Client: How does a nanobody grip a site where an acidic helix adjoins a loop offering a lysine, exposed backbone and nonpolar side chains? My target is a DUF4406 domain-containing protein from Dyadobacter.

Target: MKKIYISGKITGVPIEQARAKFAEAERILMCSGMDPVNPMKNGLPETASWKEHMVEDIEMLLDCQAILMLSCWRTSKGAKIKKAIAEQMGMEILTFKERNIDQKNSGAIRQS

Starting nanobody: QVQLVESGGGLVQAGGSLRLSCAVSGRTSDIYVVGWFRQAPGKEREFVATIKWSNGRTLYADSVKGRFTISRDTAKNMVFLQMNSLKIEDTALYYCAVLEKRGPGPYTLPENYDYWGQGTQVTVSS

Modelled complex:
Amino acid sequence: MKKIYISGKITGVPIEQARAKFAEAERILMCSGMDPVNPMKNGLPETASWKEHMVEDIEMLLDCQAILMLSCWRTSKGAKIKKAIAEQMGMEILTFKERNIDQKNSGAIRQS
Amino acid sequence: QVQLVESGGGLVQAGGSLRLSCAVSGRTSDIYVVGWFRQAPGKEREFVATIKWSNGRTLYADSVKGRFTISRDTAKNMVFLQMNSLKIEDTALYYCAVLEKRGPGPYTLPENYDYWGQGTQVTVSS
């Protein structure tokens, strides 16, 4: 199964809201026959530092073949860093919005 | 099934050092994290240190950071806890534990671990 890292904003978001957003992405990926990798499940305690989370999350990302950018990623320093790493590693860069836009209406919205 | 045996506990004066060992045997192909926990009389079991098996990355409780060092020998399936600058409040029964797979909860919580040793007593005197 293709491993897909889920990337999005966690810092500054209510924890239950972030969990729900990542879980929904996880569910959609599983229904599509993919293997989701969810950083909300990285095993670190809530008291772990941002740096500790980033190190753990980057290790998880580097085991994946693609990164899924949730729409909230543009306001997240961590998600931007992980996207840059994925790009340099040649990983596939995915969005739910990007696939729908390509099928329905090209050129109206610019996101990546 | 995995078996864990701790050793190296004992009586030591405050400011002294001890080195604990944990031998891991049985089905050891699936070790994800090994942790040291401790339980003082009348208290709940608490996180001390963890080490990821694959890459040696560690995490420490704030109360022991800078004084304790966890390490591993993957060839011998051994985990160690070097305890320096021991304090009276470090007195406890020390356990090692194995987590076989990444789970949904923190690996600093004892309830998330799959296998446990019987513990080794560390007693720090003034």

Consultant: Polar groups need partners to replace the water they shed, while nonpolar surfaces need a close fit. All structures and outcomes here are computational estimates, with nothing measured. Numbering runs sequentially along each chain, without an antibody scheme, and every replacement is in the binder.

Client: Take N55I in CDR2 with P104D and P106L in CDR3. N55 hydrogen-bonds to target E59, P104 grazes target K41, and P106 rests on target P45.

Consultant: This mutant ranks higher and becomes the incumbent, the design to beat. D104 forms a salt bridge with target K41, L106 lies against target G43 and L44, and I55 gives up the hydrogen bond. Charge pairing and loop coverage probably help, though their contributions cannot be separated.

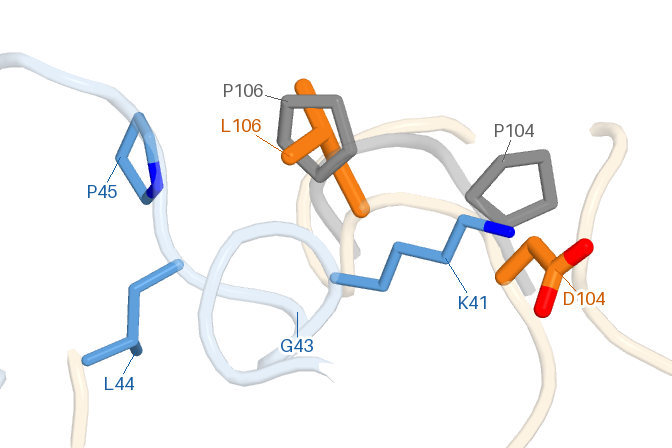
P106L and P104D near target K41, G43, L44 and P45, with old side chains gray, new ones orange and target residues blue. Dashes in these pictures mark polar contacts in a single prediction; some don't hold up in repeat predictions, and the text doesn't count them.

Client: What about G105S? That CDR3 glycine just brushes target G43.

Consultant: It ranks far lower, with no reliable binding arrangement predicted. The turn may need glycine's backbone freedom.

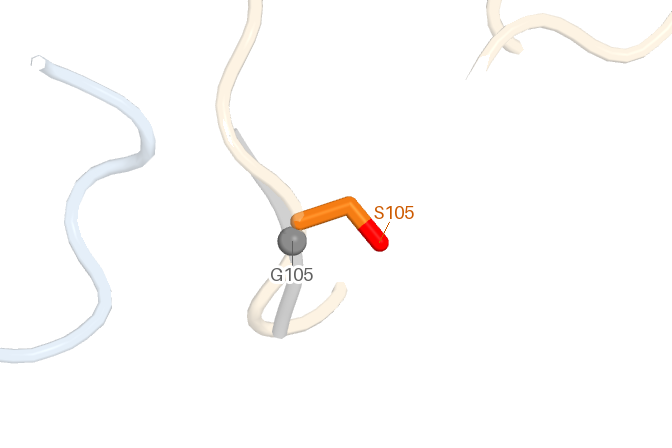
G105S, with no target residue close enough to draw.

Client: And L99A with D104L? L99, in CDR3, has no lasting target contact, while D104 pairs with target K41.

Consultant: Together they are expected to reduce affinity greatly, and the docking becomes uncertain. Leucine cannot form the salt bridge, although L99A may also matter.

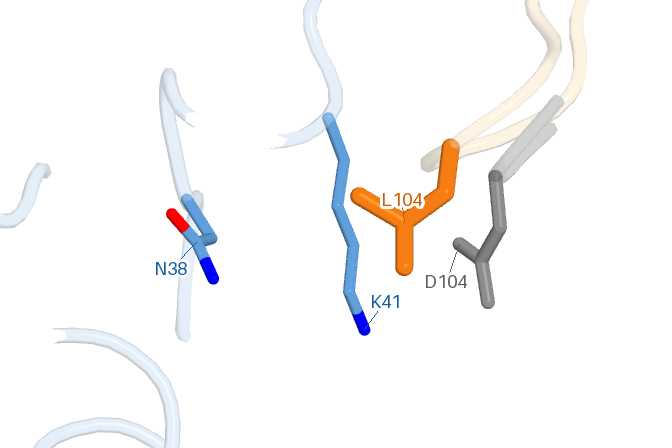
D104L laid onto the earlier design's pose, beside target N38 and K41.

Client: Suppose D104Y alone replaces that partner of target K41.

Consultant: The mutant ranks far lower and has no dependable pose. This isolates position 104, suggesting that a bulky neutral ring cannot substitute for a compact carboxylate.

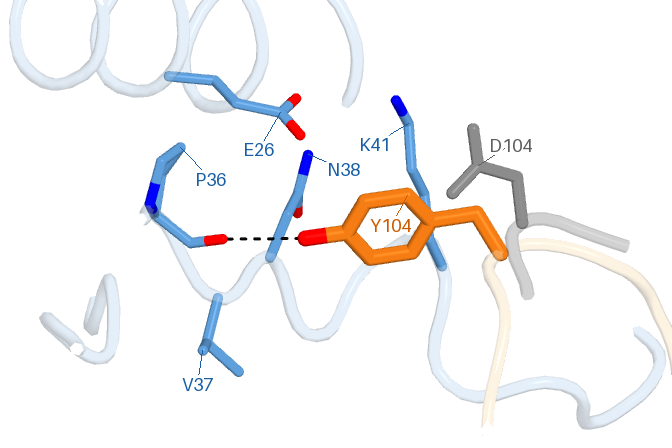
D104Y with target E26, P36, V37, N38 and K41.

Client: How about R57K, D104T and Y107H? Besides D104's salt bridge, this involves CDR2's R57, which pairs with target E56 and E59. CDR3's Y107 touches target G43 and L44 and hydrogen-bonds to E56.

Consultant: Predicted affinity drops sharply, and placement is unresolved. Lysine keeps the charge at 57, so losing D104's charge is a plausible cause, but any of the three could contribute.

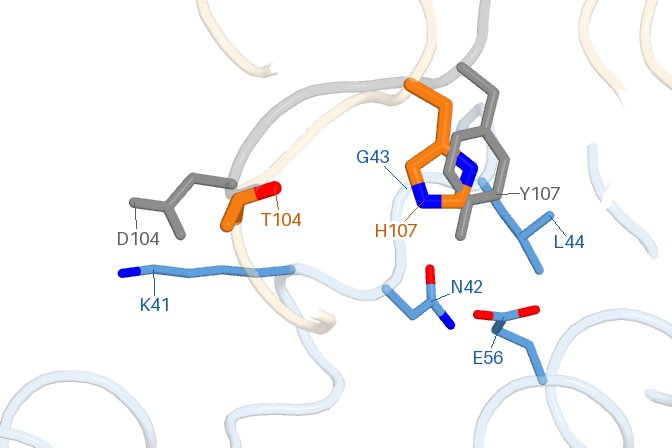
Y107H and D104T near target K41, G43, L44 and E56.

Client: What does Y107N do alone? Y107 also shares a backbone hydrogen bond with target G43.

Consultant: It ranks about level, so the incumbent stays. N107 keeps the backbone bond and packing at target G43 but loses L44 and E56, implying that those tyrosine contacts are dispensable.

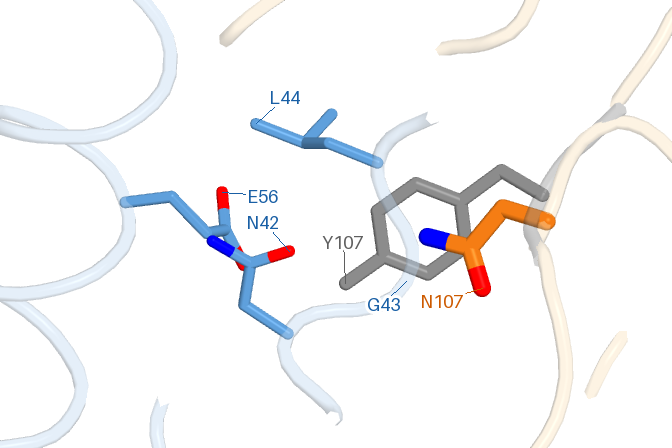
Y107N beside target N42, G43, L44 and E56.

Client: Consider G103P with Y107L. G103, in CDR3, skims target K41, and Y107 holds target G43.

Consultant: That pair ranks lower, without a trustworthy pose. Proline may restrict the loop, or leucine may fit poorly.

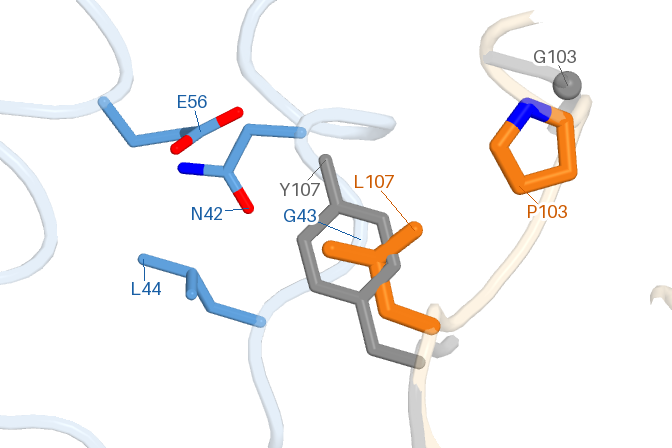
Y107L and G103P near target N42, G43, L44 and E56.

Client: And D30S, L106S and Y107L? CDR1's D30 makes no consistent contact, while the others cover target G43 and L44.

Consultant: These are expected to reduce affinity, and the binding geometry is unclear. Serine may sacrifice nonpolar packing, but Y107L, shared with the previous mutant, is also suspect.

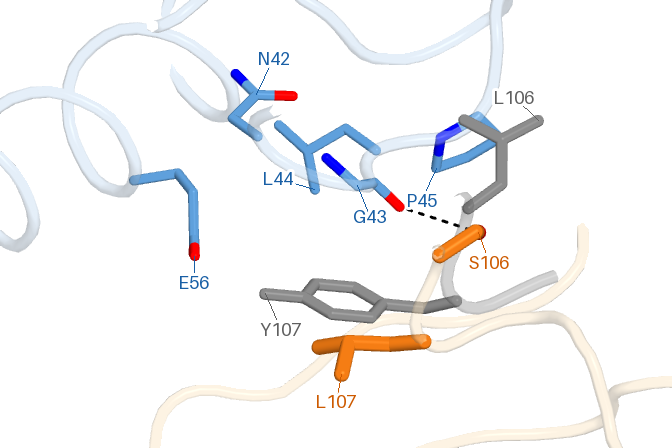
Y107L and L106S with target G43, L44, P45 and E56.

Client: What of Y32F, R102Y and L106I? CDR1's Y32 grazes target E56, CDR3's R102 pairs with that acid and touches target M60, and L106 meets the target loop.

Consultant: The mutant ranks far lower and cannot be placed reliably. Removing a positive charge beside the acidic helix is a likely cause, though it is not isolated.

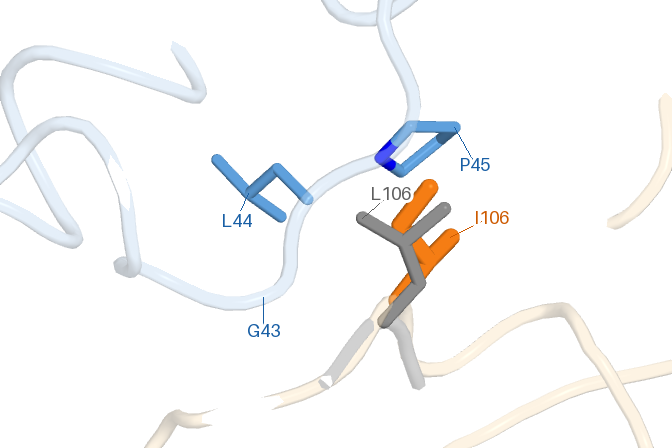
L106I beside target G43, L44 and P45.

Client: Try Y32T, R57S and L59V. Y32 hardly reaches target E56, R57 bridges the helix's acids, and CDR2's L59 leans on target L44.

Consultant: A large loss of affinity is predicted, with no settled pose. Lost charge pairing and a shorter reach at 59 could both contribute.

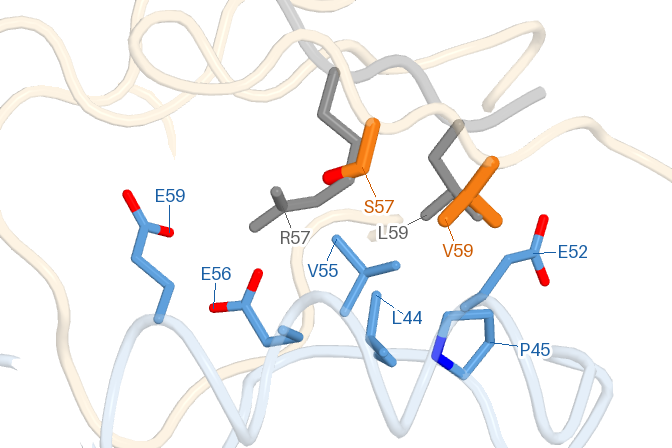
R57S and L59V near target L44, V55, E56 and E59.

Client: What if L59Y alone changes that contact with target L44?

Consultant: It ranks higher and becomes the incumbent. Y59 spreads across target L44, P45, A48 and E52, while binder Y107 gains a hydrogen bond to target N42's backbone. The broad ring seems to cover surface beyond leucine's reach.

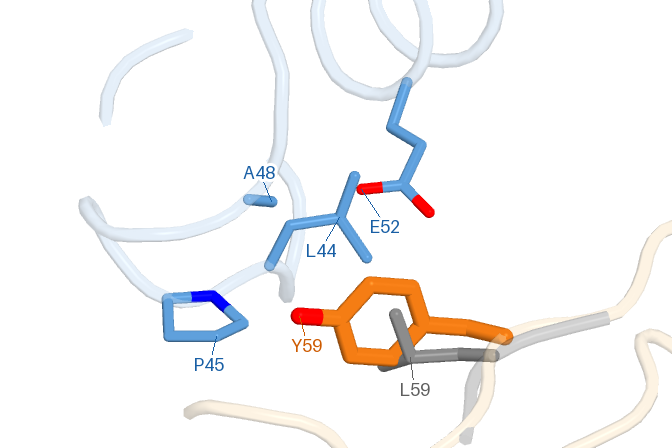
L59Y with target L44, P45, A48 and E52.

Client: And Y59N, on that same patch?

Consultant: It is expected to reduce affinity greatly, and no convincing pose emerges. A small polar amide probably cannot supply the ring's packing.

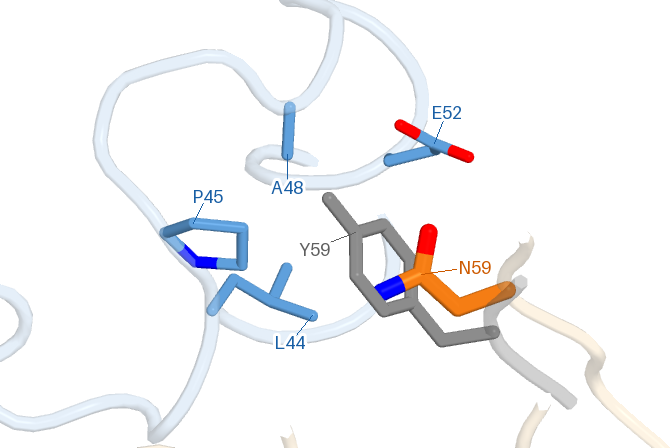
Y59N with target L44, P45, A48 and E52.

Client: How do I55A and L106I fare? I55 only brushes target E59, and L106 sits against target L44.

Consultant: They rank lower. A55 remains marginal, while I106 contacts target P45 instead of L44. Branching nearer the backbone may redirect the side chain, though I55A could share the blame.

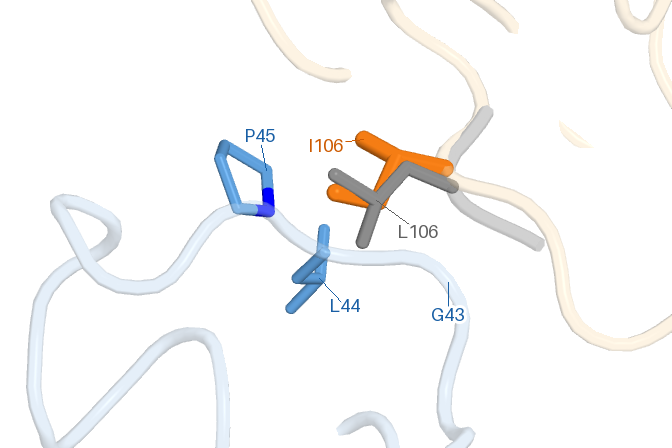
L106I near target G43, L44 and P45.

Client: Take R102M with G105Y. In this incumbent's model, R102 lies near the similarly charged target K3, and G105 skims target G43.

Consultant: The mutant ranks far lower. M102 finds no stable partner, and Y105 still scarcely meets G43. Binder D104, L106 and Y107 lose their respective links to target K41, L44 and E56, suggesting that CDR3 is broadly disturbed.

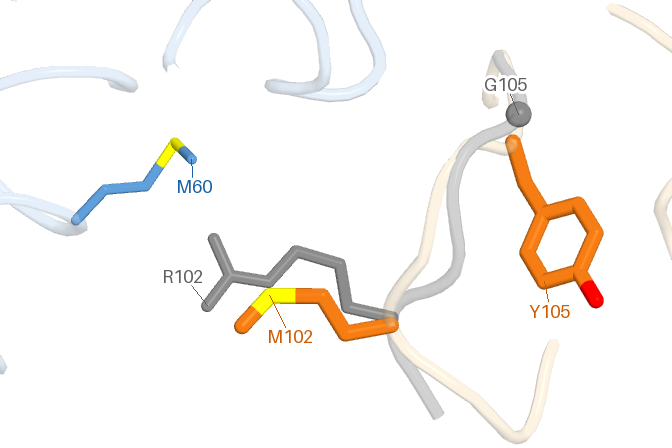
R102M and G105Y with target M60.

Client: What about Y59H, where tyrosine spans target L44, P45, A48 and E52?

Consultant: Histidine ranks lower. It keeps target L44 and hydrogen-bonds to E52 but loses the wider packing, which apparently matters more than the new bond.

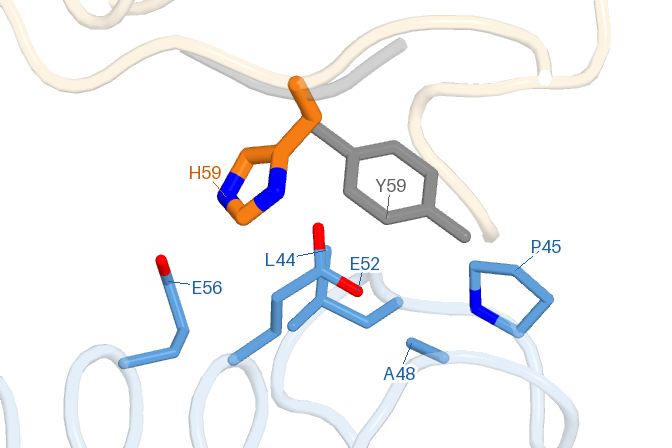
Y59H beside target L44, P45, A48, E52 and E56.

Client: And D104A, L106Y and T108M? These CDR3 positions contact target K41, L44 and P45, respectively.

Consultant: Expected affinity falls steeply. A104 and M108 lose steady contact, Y106 rests on target G43, and binder Y59 leaves target A48. A new salt bridge from binder R102 to target D63 apparently cannot compensate.

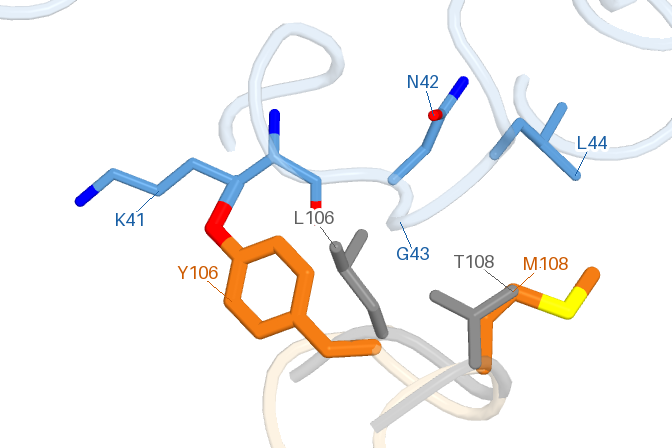
L106Y and T108M near target K41, N42, G43 and L44, with the old binder laid onto the new pose.

Client: Consider R57Y. The arginine lies along target V55 and forms salt bridges with E56 and E59.

Consultant: It ranks far lower. Y57 retains only target V55, although binder R102 now pairs with target E59 and binder Y107 leans on target E56. Charge pairing from position 57 itself seems important.

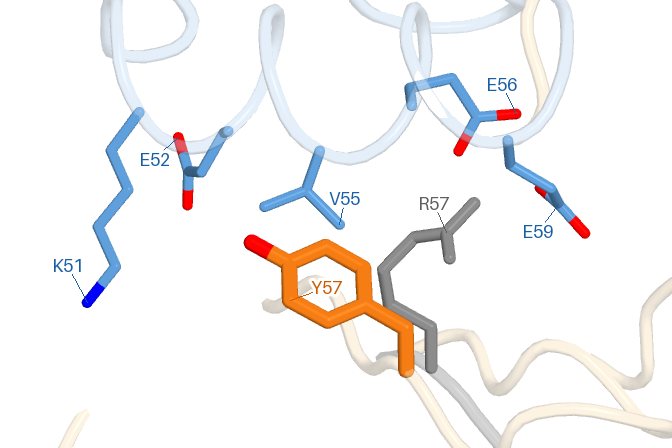
R57Y with target K51, E52, V55, E56 and E59.

Client: What about Y32F with Y107F? Y32 now has no regular contact, while Y107 hydrogen-bonds to target E56 and the backbone of N42 and G43.

Consultant: The pair is expected to enhance affinity and becomes the incumbent. F107 keeps the backbone bond and packing at target G43, while binder R102 gains a hydrogen bond to target N42's backbone and a salt bridge with E56. Removing the hydroxyl may free those partners for arginine, though Y32F could contribute.

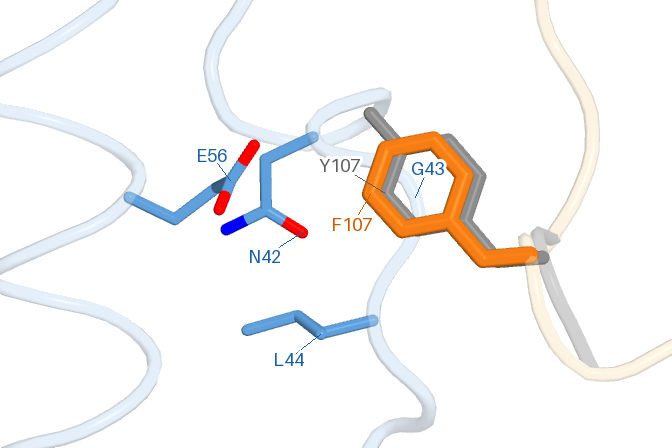
Y107F beside target N42, G43, L44 and E56.

Client: And R102V, G105A and F107A? R102 engages target N42, E56 and M60, G105 grazes target G43, and F107 lies against it.

Consultant: This mutant ranks far lower, with its placement uncertain. Lost charge, a stiffer turn and reduced packing are all possible causes.

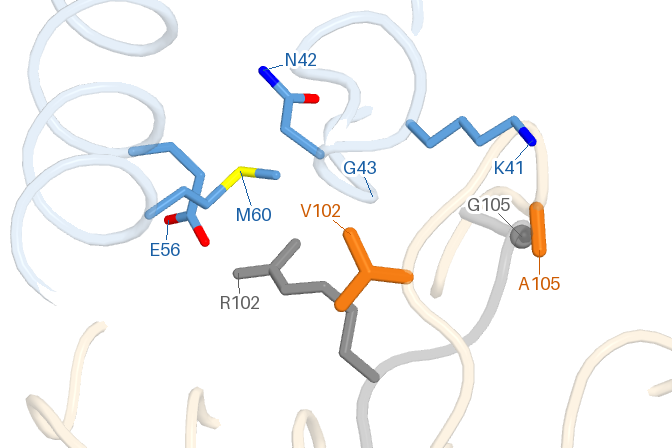
R102V and G105A near target K41, N42, G43, E56 and M60.

Client: Which design ranks highest overall?

Consultant: The incumbent carrying Y32F, N55I, L59Y, P104D, P106L and Y107F. It ranks far higher than the start, and its interface is confidently predicted.

Final sequence: QVQLVESGGGLVQAGGSLRLSCAVSGRTSDIFVVGWFRQAPGKEREFVATIKWSIGRTYYADSVKGRFTISRDTAKNMVFLQMNSLKIEDTALYYCAVLEKRGDGLFTLPENYDYWGQGTQVTVSS

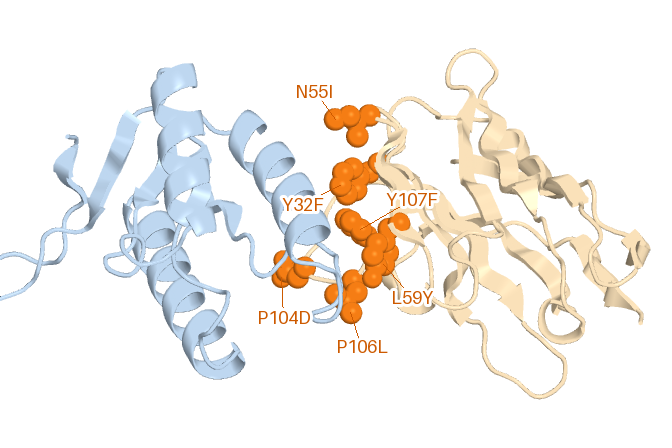
The whole final complex, with the target pale blue, the binder pale orange and side chains that differ from the start as orange spheres.

Client: So what does this target want from a binder?

Consultant: The predictions favor positive side chains facing the acidic helix: binder K52 and R57 against target E56 and E59, and binder R102 against E56. They also favor aspartate at 104 for target K41, and tyrosine at 59 across target L44, P45, A48 and E52.

Along the target loop, binder L106 covers L44, binder T108 meets P45, and binder F107 bonds to G43 through its backbone, needing no hydroxyl. Glycine appears best left at 105.

The clearest things to avoid, because single replacements isolate them, are tyrosine in place of the charges at 57 or 104, smaller polar residues at 59, and serine at 105.